Designing a minibinder against the XisI protein

The target is the XisI protein from Cyanophyceae: MDTLEHHRQIIRSVIDEYHQLNLNAPDPAIESVCVFDDIRDNYLLLLMGWQGSERIKSVMIHVRLHNNKFWIEEDWTEDGVATDLLQAGIEHNKIVLAFHPPQLRQHTEFAVT

Our starting minibinder is: SLTEEEVEKMVLAIYDRVVEEGKETGNKMQMRNRLIISMQKLAKKIEDPLVGIFRLELYRKNLKKIRKLQ

Modelled complex:
């Protein structure tokens, strides 16, 4: 299995686990939706619905696979998606905390770019 | 722009409101997801990246508290 397909399998599995947690205790107003684009390598978990008359279209997780790295663009999880990736065997230098501006990424063991 | 002190007060107020509303349903995952949605709205108001890091750290602590409610 090539490295990119292996990374795709990892990120699909990580996000699906959060999605399954949402499905196991559903909120009738808020739907959990996975969006897996294996063509452009964008992997998202959305929370969609309504709070009264307010439309909710919230990105809980957004990860891109780009230049042999996991770019974490949105992360609203308790312990961070990077923790899940490390536990799956991904090295620190293959993870970018892209939800931080580049100048603030230098204070971690993760990649800057 | 919002300061760390102002953000801390807003995070606490949001957390308390979400937990109080969630007591009526008793559904911790519902509380969790509603906290996420409310905190995203606050995050959009923060312009200083260092205050943004402070918000993230405080948010994660509060999100973990919901996991421990029983």
């Amino acid at each position: 299995m090539d490295t990119l397909e292996h990374h795709r399998q990892i990120i699909r599995s990580v996000i699906d686990e959060y999605h399954q947690l949402n499905l196991n205790a559903p909120d009738p107003a808020i739907e959990s939706v996975c969006v897996f684009d294996d063509i452009r390598d964008n992997y998202l978990l959305l929370l969609m619905g309504w709070q009264g008359s307010e439309r909710i279209k919230s990105v809980m997780i957004h990860v891109r696979l780009h230049n042999n790295k996991f770019w974490i663009e949105e992360d609203w999880t308790e312990d961070g998606v990077a923790t899940d990736l490390l536990q799956a065997g991904i090295e620190h230098n293959k993870i970018v905390l892209a939800f931080h501006p580049p100048q603030l990424r230098q204070h971690t063991e993760f990649a800057v770019t | 722009s919002l300061t760390e002190e102002e953000v801390e007060k807003m995070v606490l107020a949001i957390y308390d409101r979400v937990v109080e509303e969630g007591k009526e349903t008793g559904n911790k995952m519902q509380m969790r997801n509603r906290l996420i949605i409310s905190m995203q709205k606050l995050a959009k108001k923060i312009e200083d990246p260092l205050v943004g890091i402070f918000r993230l750290e405080l948010y994660r602590k509060n999100l973990k508290k919901i996991r421990k409610l029983q």

Everything we say here about binding, structures and outcomes alike, comes from computational prediction rather than measurement.

1. With K41E, the binder is predicted to hold the target much less tightly. Lys41, on the binder's second helix, hydrogen-bonds to the target's Gln51 and forms a salt bridge with its Glu54. Glutamate gives up those interactions and puts a negative charge beside Glu54, so attraction probably turns into repulsion. The starting sequence remains our working design, the one each new variant is built from and compared with.

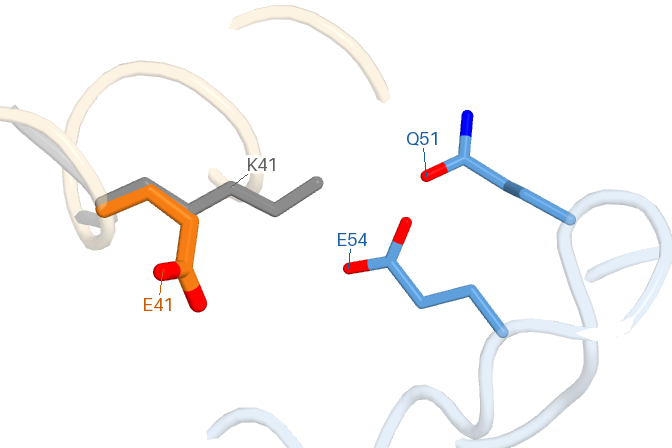
The K41E swap near target Gln51 and Glu54, with the old side chain in gray, the new one in orange and target residues in blue. These views use one predicted model apiece and draw its polar contacts as dashes; only those that persist from model to model count as bonds in the text.

2. Consider R60W, which is expected to worsen binding sharply. Arg60, on the binder's third helix, pairs with the target's Asp75 and lies against Glu78. Tryptophan still meets Glu78 and hydrogen-bonds to the backbone of target Thr77, but the salt bridge goes, and binder Ala43, Pro49 and Ile53 lose contacts too. The bulky ring may be shifting how the helices sit. We leave it behind.

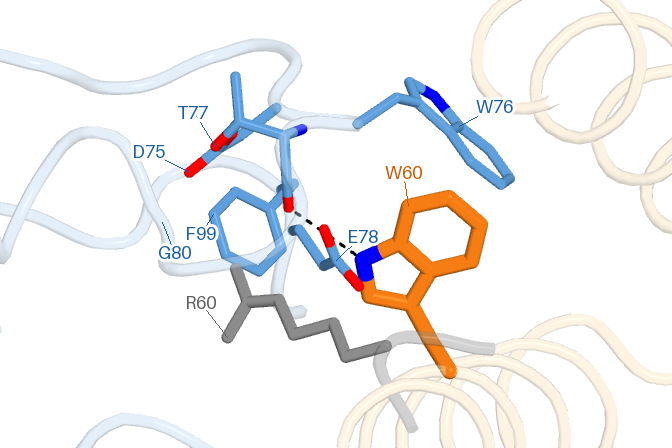
The R60W swap, with target Asp75, Trp76, Thr77 and Glu78.

3. The predicted effect of Q40F with K64P is strongly negative. Binder Gln40 hydrogen-bonds to the target's Ser58 and Val59 backbone, while binder Lys64 pairs with target Asp79. The variant cannot be placed reliably on the target, so we have no new contacts to read. Proline may disrupt the third helix, but this pair cannot tell us how the blame divides. Neither swap is kept.

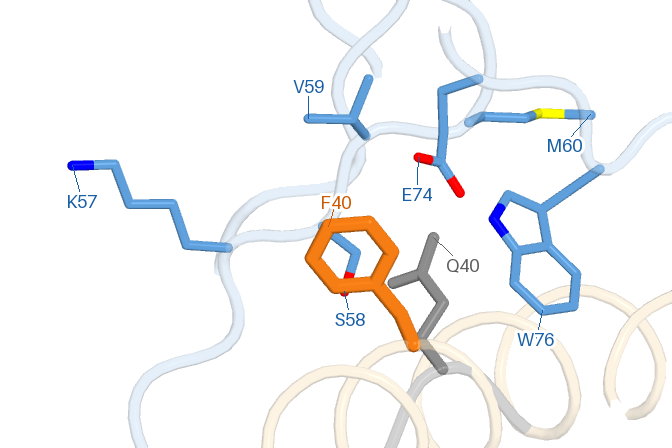
The Q40F swap, with target Ser58, Val59, Met60 and Trp76.

4. The variant with L56A and R60A roughly keeps its predicted affinity. Binder Leu56 rests against the target's Phe99, whereas alanine finds no lasting partner. Ala60 loses the salt bridge to target Asp75 and only grazes Thr77 and Glu78. These long side chains therefore seem dispensable, which suggests that R60W suffers more from added bulk than from lost charge. With no clear gain, the working design stays.

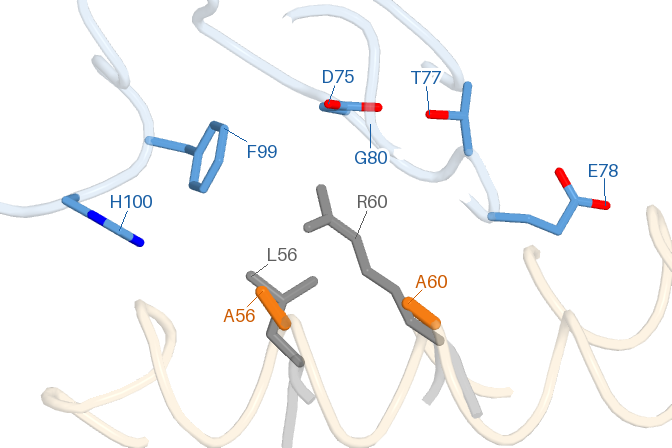
The L56A and R60A swaps, with target Asp75, Thr77, Glu78 and Phe99.

5. With I53R, the modelled binder holds on far less tightly. Binder Ile53 makes a hydrophobic contact with the target's Leu104, while arginine only brushes Leu104 and nearby His100. A flexible, charged side chain is probably a poor partner for that leucine, and contacts gained elsewhere do not compensate. We keep isoleucine.

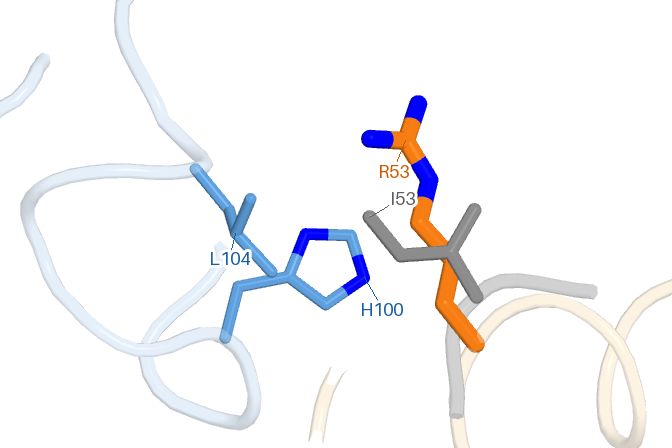
The I53R swap beside target His100 and Leu104.

6. Consider R32H with K64Y, a pair predicted to weaken binding greatly. Binder Arg32 and Lys64 form salt bridges with the target's Glu78 and Asp79, respectively. His32 still touches Glu78 but no longer pairs with its charge, and Tyr64 has no stable contact. Removing positive charge opposite this acidic loop is a plausible cause, though we cannot separate the swaps. Both are dropped.

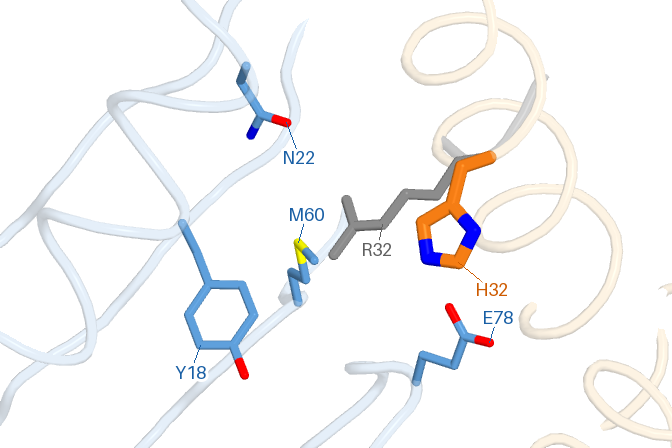
The R32H swap, with target Tyr18, Asn22, Met60 and Glu78.

7. The computed effect of L50V with R55D is strongly negative. Binder Val50 meets the target's Leu104 more fully than leucine does. At position 55, however, arginine lies against target Trp76, and aspartate makes no lasting contact. Losing that long side chain, or adding negative charge near an acidic loop, may outweigh the closer fit at position 50, although neither swap is tested alone. The working design stands.

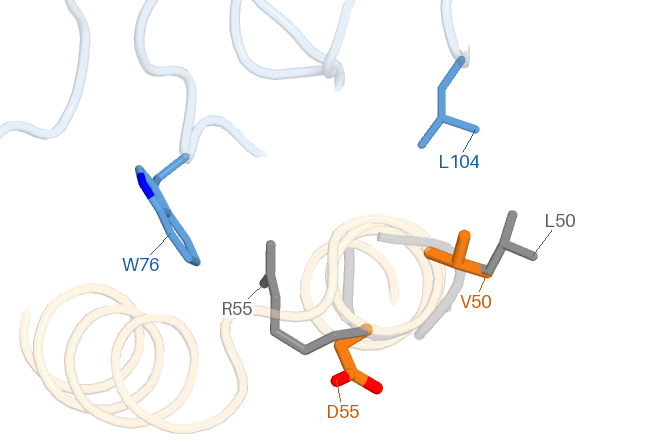
The L50V and R55D swaps, with target Trp76 and Leu104.

8. The variant with M39V and I53S loses much of its predicted affinity. Binder Val39 still touches the target's Trp76, as methionine does, but Ser53 only skims Leu104 and His100 on the target. Binder Met29, Ala43 and Pro49 also lose contacts. This fits a need for hydrophobic bulk at position 53, as I53R suggests, though valine may contribute to the loss. We take neither swap forward.

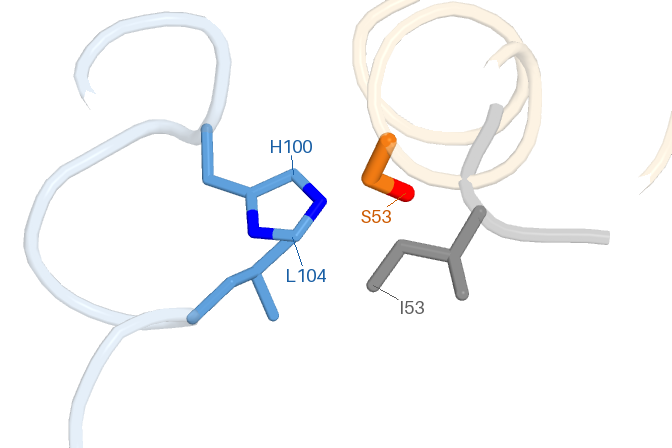
The I53S swap beside target His100 and Leu104.

9. With Y59N, the binder is expected to bind much less tightly. Binder Tyr59 lies against the target's Trp76 and hydrogen-bonds to its backbone. Asparagine keeps some contact but lacks that bond, and binder Arg67 switches its salt bridge from target Asp79 to Glu78. A small amide is probably a poor substitute for an aromatic ring against tryptophan. We set it aside.

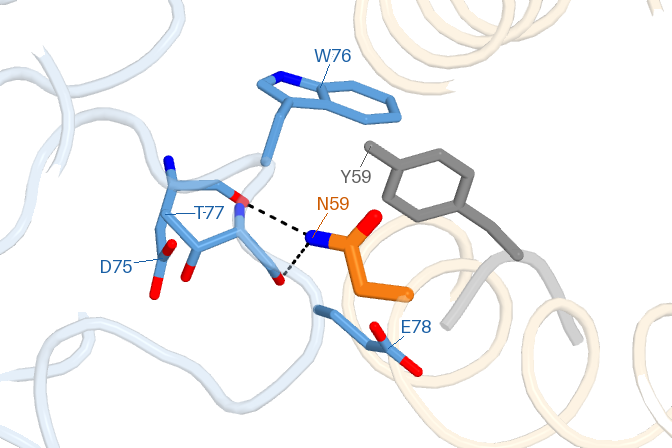
The Y59N swap, with target Asp75, Trp76, Thr77 and Glu78.

10. Consider R32E with L63I, which greatly worsens computed binding. Binder Glu32 loses the contact and salt bridge that arginine makes with the target's Glu78. Binder Leu63 spans target Thr77 and Glu78, whereas isoleucine reaches only Glu78. Either the charge reversal near an acidic residue or the altered branching could be responsible. Both swaps are discarded.

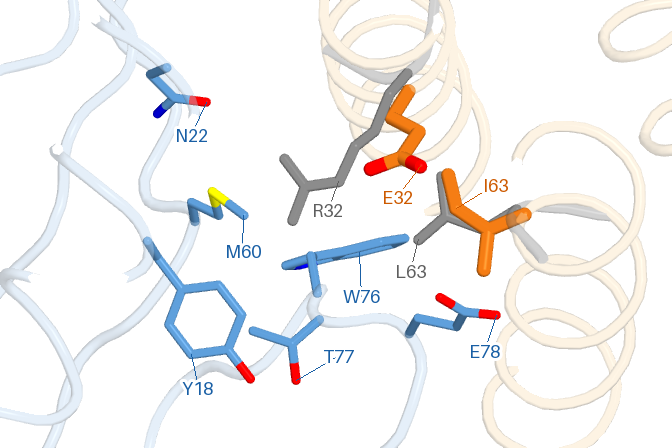
The R32E and L63I swaps, with target residues including Asn22, Thr77 and Glu78.

11. The predicted effect of M39Y on binding is about neutral. Tyrosine rests against the target's Trp76, as methionine does. Nearby, binder Arg55 loses its contact with Trp76, and binder Tyr59 loses its hydrogen bond to that residue's backbone. Position 39 appears to accept a larger side chain without profiting from it, so methionine stays.

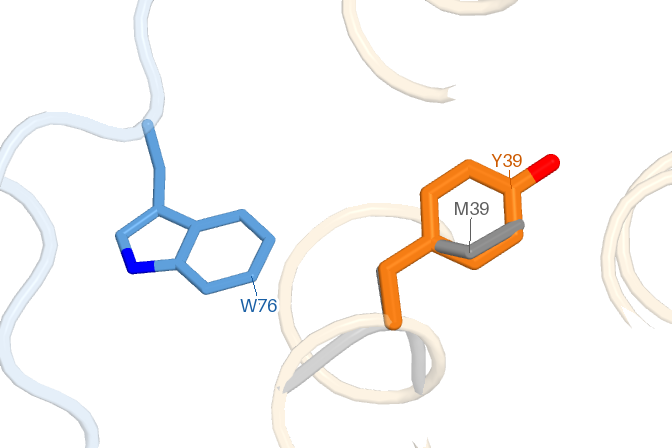
The M39Y swap beside target Trp76.

12. The variant with L63F and R67K suffers a large loss of predicted affinity. Binder Phe63 touches the target's Glu78 but no longer Thr77. Binder Lys67 pairs with Glu78, where arginine pairs with target Asp79, and binder Arg32 loses its own hold on Glu78. The swaps seem to rearrange the contacts around this loop unfavorably, though we cannot single out either. The working design is unchanged.

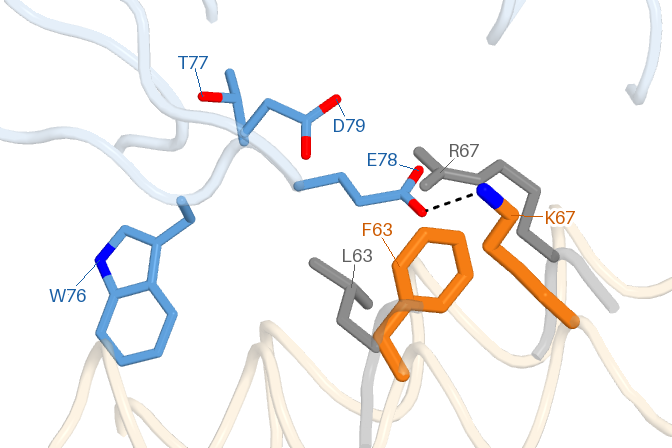
The L63F and R67K swaps, with target Trp76, Thr77, Glu78 and Asp79.

13. With N27V, the binder is predicted to bind far more weakly. Asn27 sits in a binder loop and only grazes the target's Ala25 and Pro26, yet the valine variant has no dependable placement on the target. Such light contacts do not explain the loss. Asparagine can adopt backbone shapes that valine resists, so the loop's shape may be at stake. We keep asparagine.

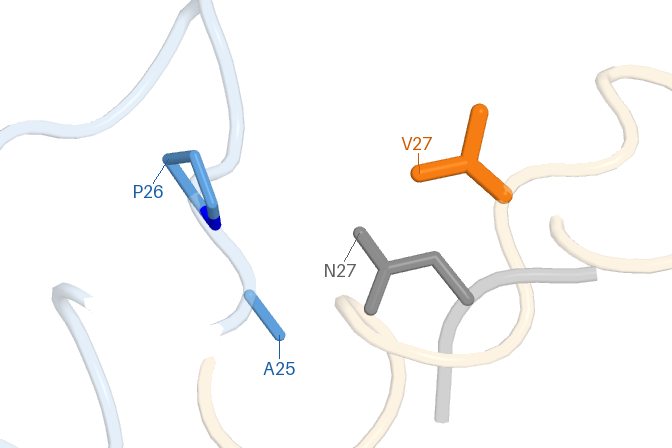
The N27V variant laid onto the working design's pose, near target Ala25 and Pro26.

14. Consider L63V, which is expected to reduce binding greatly. Valine keeps leucine's contact with the target's Glu78 but misses Thr77, just as isoleucine and phenylalanine do. This time the swap stands alone, so we can say that binder position 63 itself matters in the predictions. Leucine's length and shape probably suit this loop, and it also favors a helix more than valine does. Leucine stays.

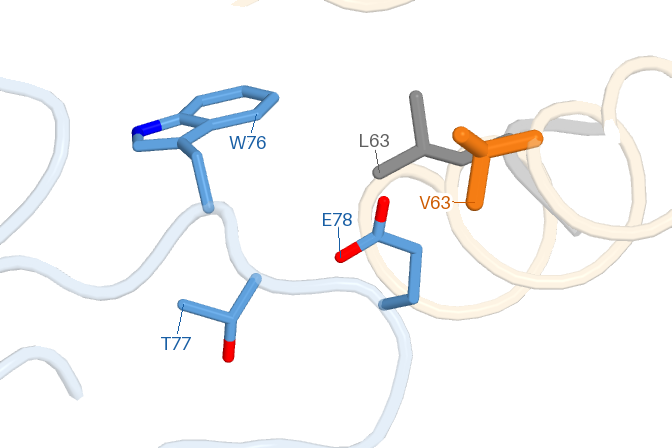
The L63V swap, with target Trp76, Thr77 and Glu78.

15. The computed effect of Q40F alone is strongly negative. Phenylalanine nestles among the target's Leu47, Ser58, Val59, Met60 and Trp76, but cannot make glutamine's hydrogen bonds to Ser58 and the Val59 backbone. Binder Gln30 and Asn33 lose contacts as well. The likely lesson is that covering a strand's polar groups without giving them partners is costly, however snug the ring looks. We retain glutamine.

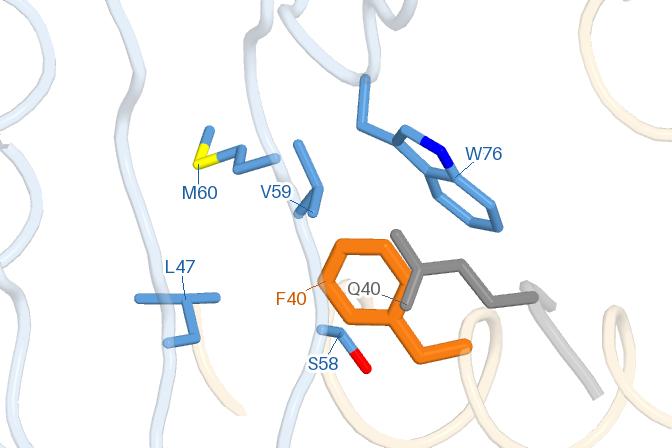
The Q40F swap among target Leu47, Ser58, Val59, Met60 and Trp76.

16. The variant with P49I and I53M loses a great deal of modelled affinity. Binder Pro49 and Ile53 meet the target's Pro101 and Leu104, respectively. After the swaps, no trustworthy arrangement of the complex emerges, so contacts cannot tell us why. Both replacements are hydrophobic, which suggests that side-chain shape or backbone geometry also matters at this end of the third helix. Neither is adopted.

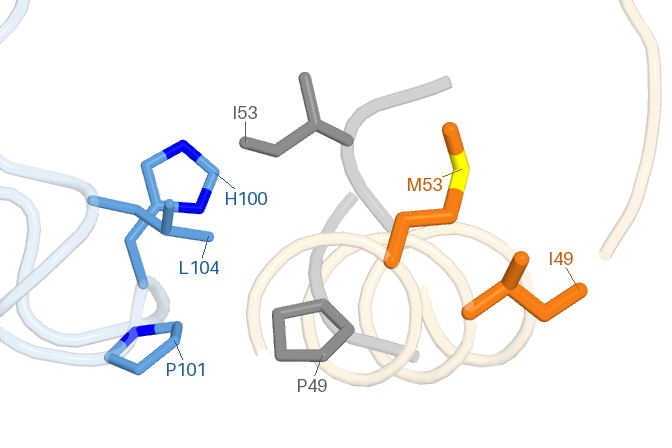
The P49I and I53M variant laid onto the working design's pose, near target His100, Pro101 and Leu104.

17. With Y59H, the binder is predicted to bind more tightly. Histidine stays against the target's Trp76, although this model lacks tyrosine's hydrogen bond to the backbone there. Asparagine shows the same local pattern and fares much worse, so the contacts alone do not explain the gain. Perhaps a compact aromatic ring fits best beside the tryptophan. The Y59H variant becomes our working design.

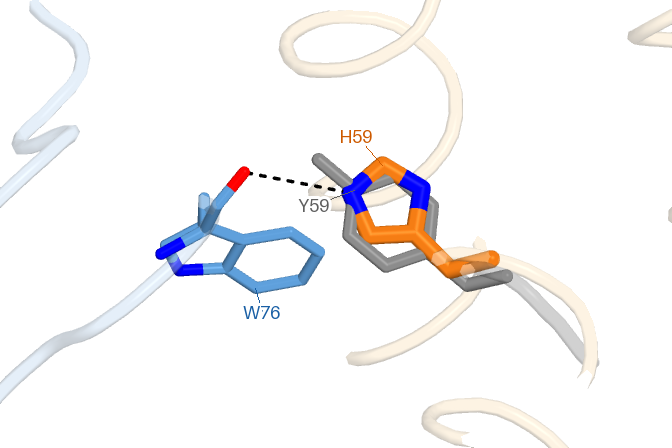
The Y59H swap beside target Trp76.

18. Consider Q40G, which sharply worsens predicted binding. Glycine loses glutamine's hydrogen bonds to the target's Ser58 and Val59 and scarcely reaches Trp76. It may also loosen the binder's second helix. Since a large ring and no side chain at all both do badly, glutamine's polar tip is probably what this site needs. We continue with Y59H alone.

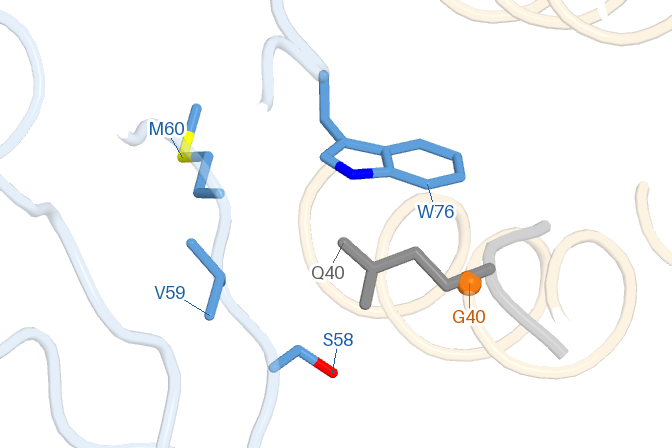
The Q40G swap, with target Ser58, Val59, Met60 and Trp76.

19. The predicted effect of M29Q with K64R is positive. Binder Met29 touches the target's Leu21 and Ala25; glutamine keeps Leu21 and trades Ala25 for a hydrogen bond to target Asn22. Binder Arg64 preserves lysine's salt bridge to target Asp79 and adds a hydrogen bond to the Glu78 backbone. Elsewhere, binder Asn27 and Gln30 gain hydrogen bonds to the target's Ala25 backbone and Asp27, while binder Arg67 lets go of Asp79. The added polar contacts plausibly explain the gain, but we cannot credit either swap alone. Both join the working design.

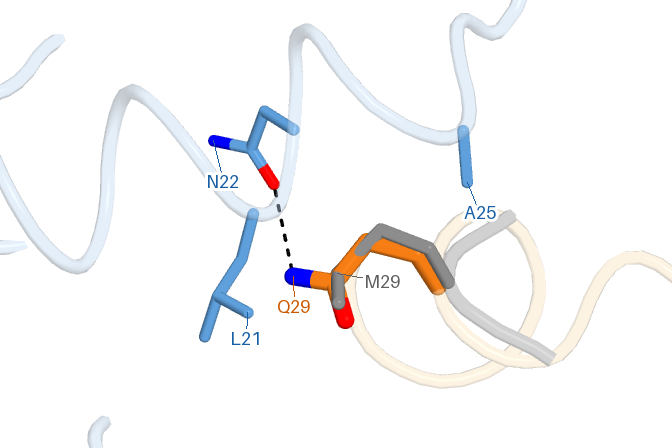
The M29Q swap, with target Leu21, Asn22 and Ala25.

The best design overall carries M29Q, Y59H and K64R. It is predicted to bind far better than the start, with a confidently modelled interface in which binder His59 does hydrogen-bond to the backbone of target Trp76.

Its sequence is: SLTEEEVEKMVLAIYDRVVEEGKETGNKQQMRNRLIISMQKLAKKIEDPLVGIFRLELHRKNLRKIRKLQ

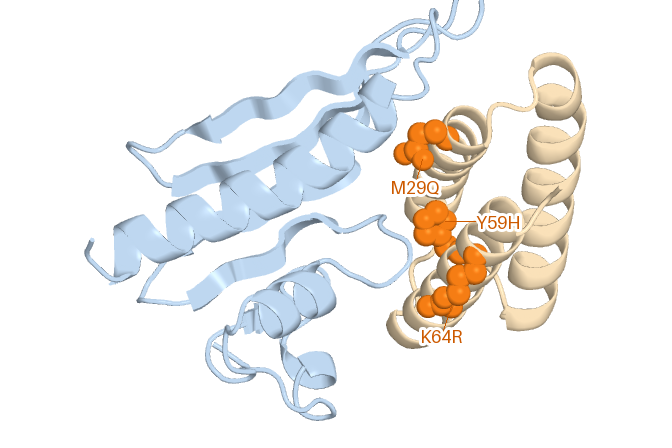
The whole final complex, with the target in pale blue, the binder in pale orange and the side chains changed by M29Q, Y59H and K64R as orange spheres.

So what does this target want? At the center, the predictions favor surrounding the target's Trp76 with binder Ile36, Met39, Ala43, Arg55 and a ring at position 59, where histidine does best among those tried. Beside them, they favor glutamine at binder position 40, bonded to the target's Ser58 and Val59 backbone. Toward the target's Asn22, Ala25 and Asp27, the preferred design offers polar partners: Asn27, Gln29, Gln30, Asn33 and Arg34.

The predictions also favor positive charge opposite acidic residues, with binder Lys41 facing target Glu54, and binder Arg64 and Arg67 facing Asp79 and Glu78. Shape appears to matter where binder Leu63 meets target Thr77, and where binder Pro49 and Ile53 meet the patch around target Leu104. There is some freedom in the binder for tyrosine at 39, or for alanines at 56 and 60. What the predictions discourage is acidic side chains facing the target's acids, tryptophan at 60, polar replacements at 53, valine at 27 or 63, and giving up the hydrogen bonds at 40, even in exchange for broader hydrophobic contact.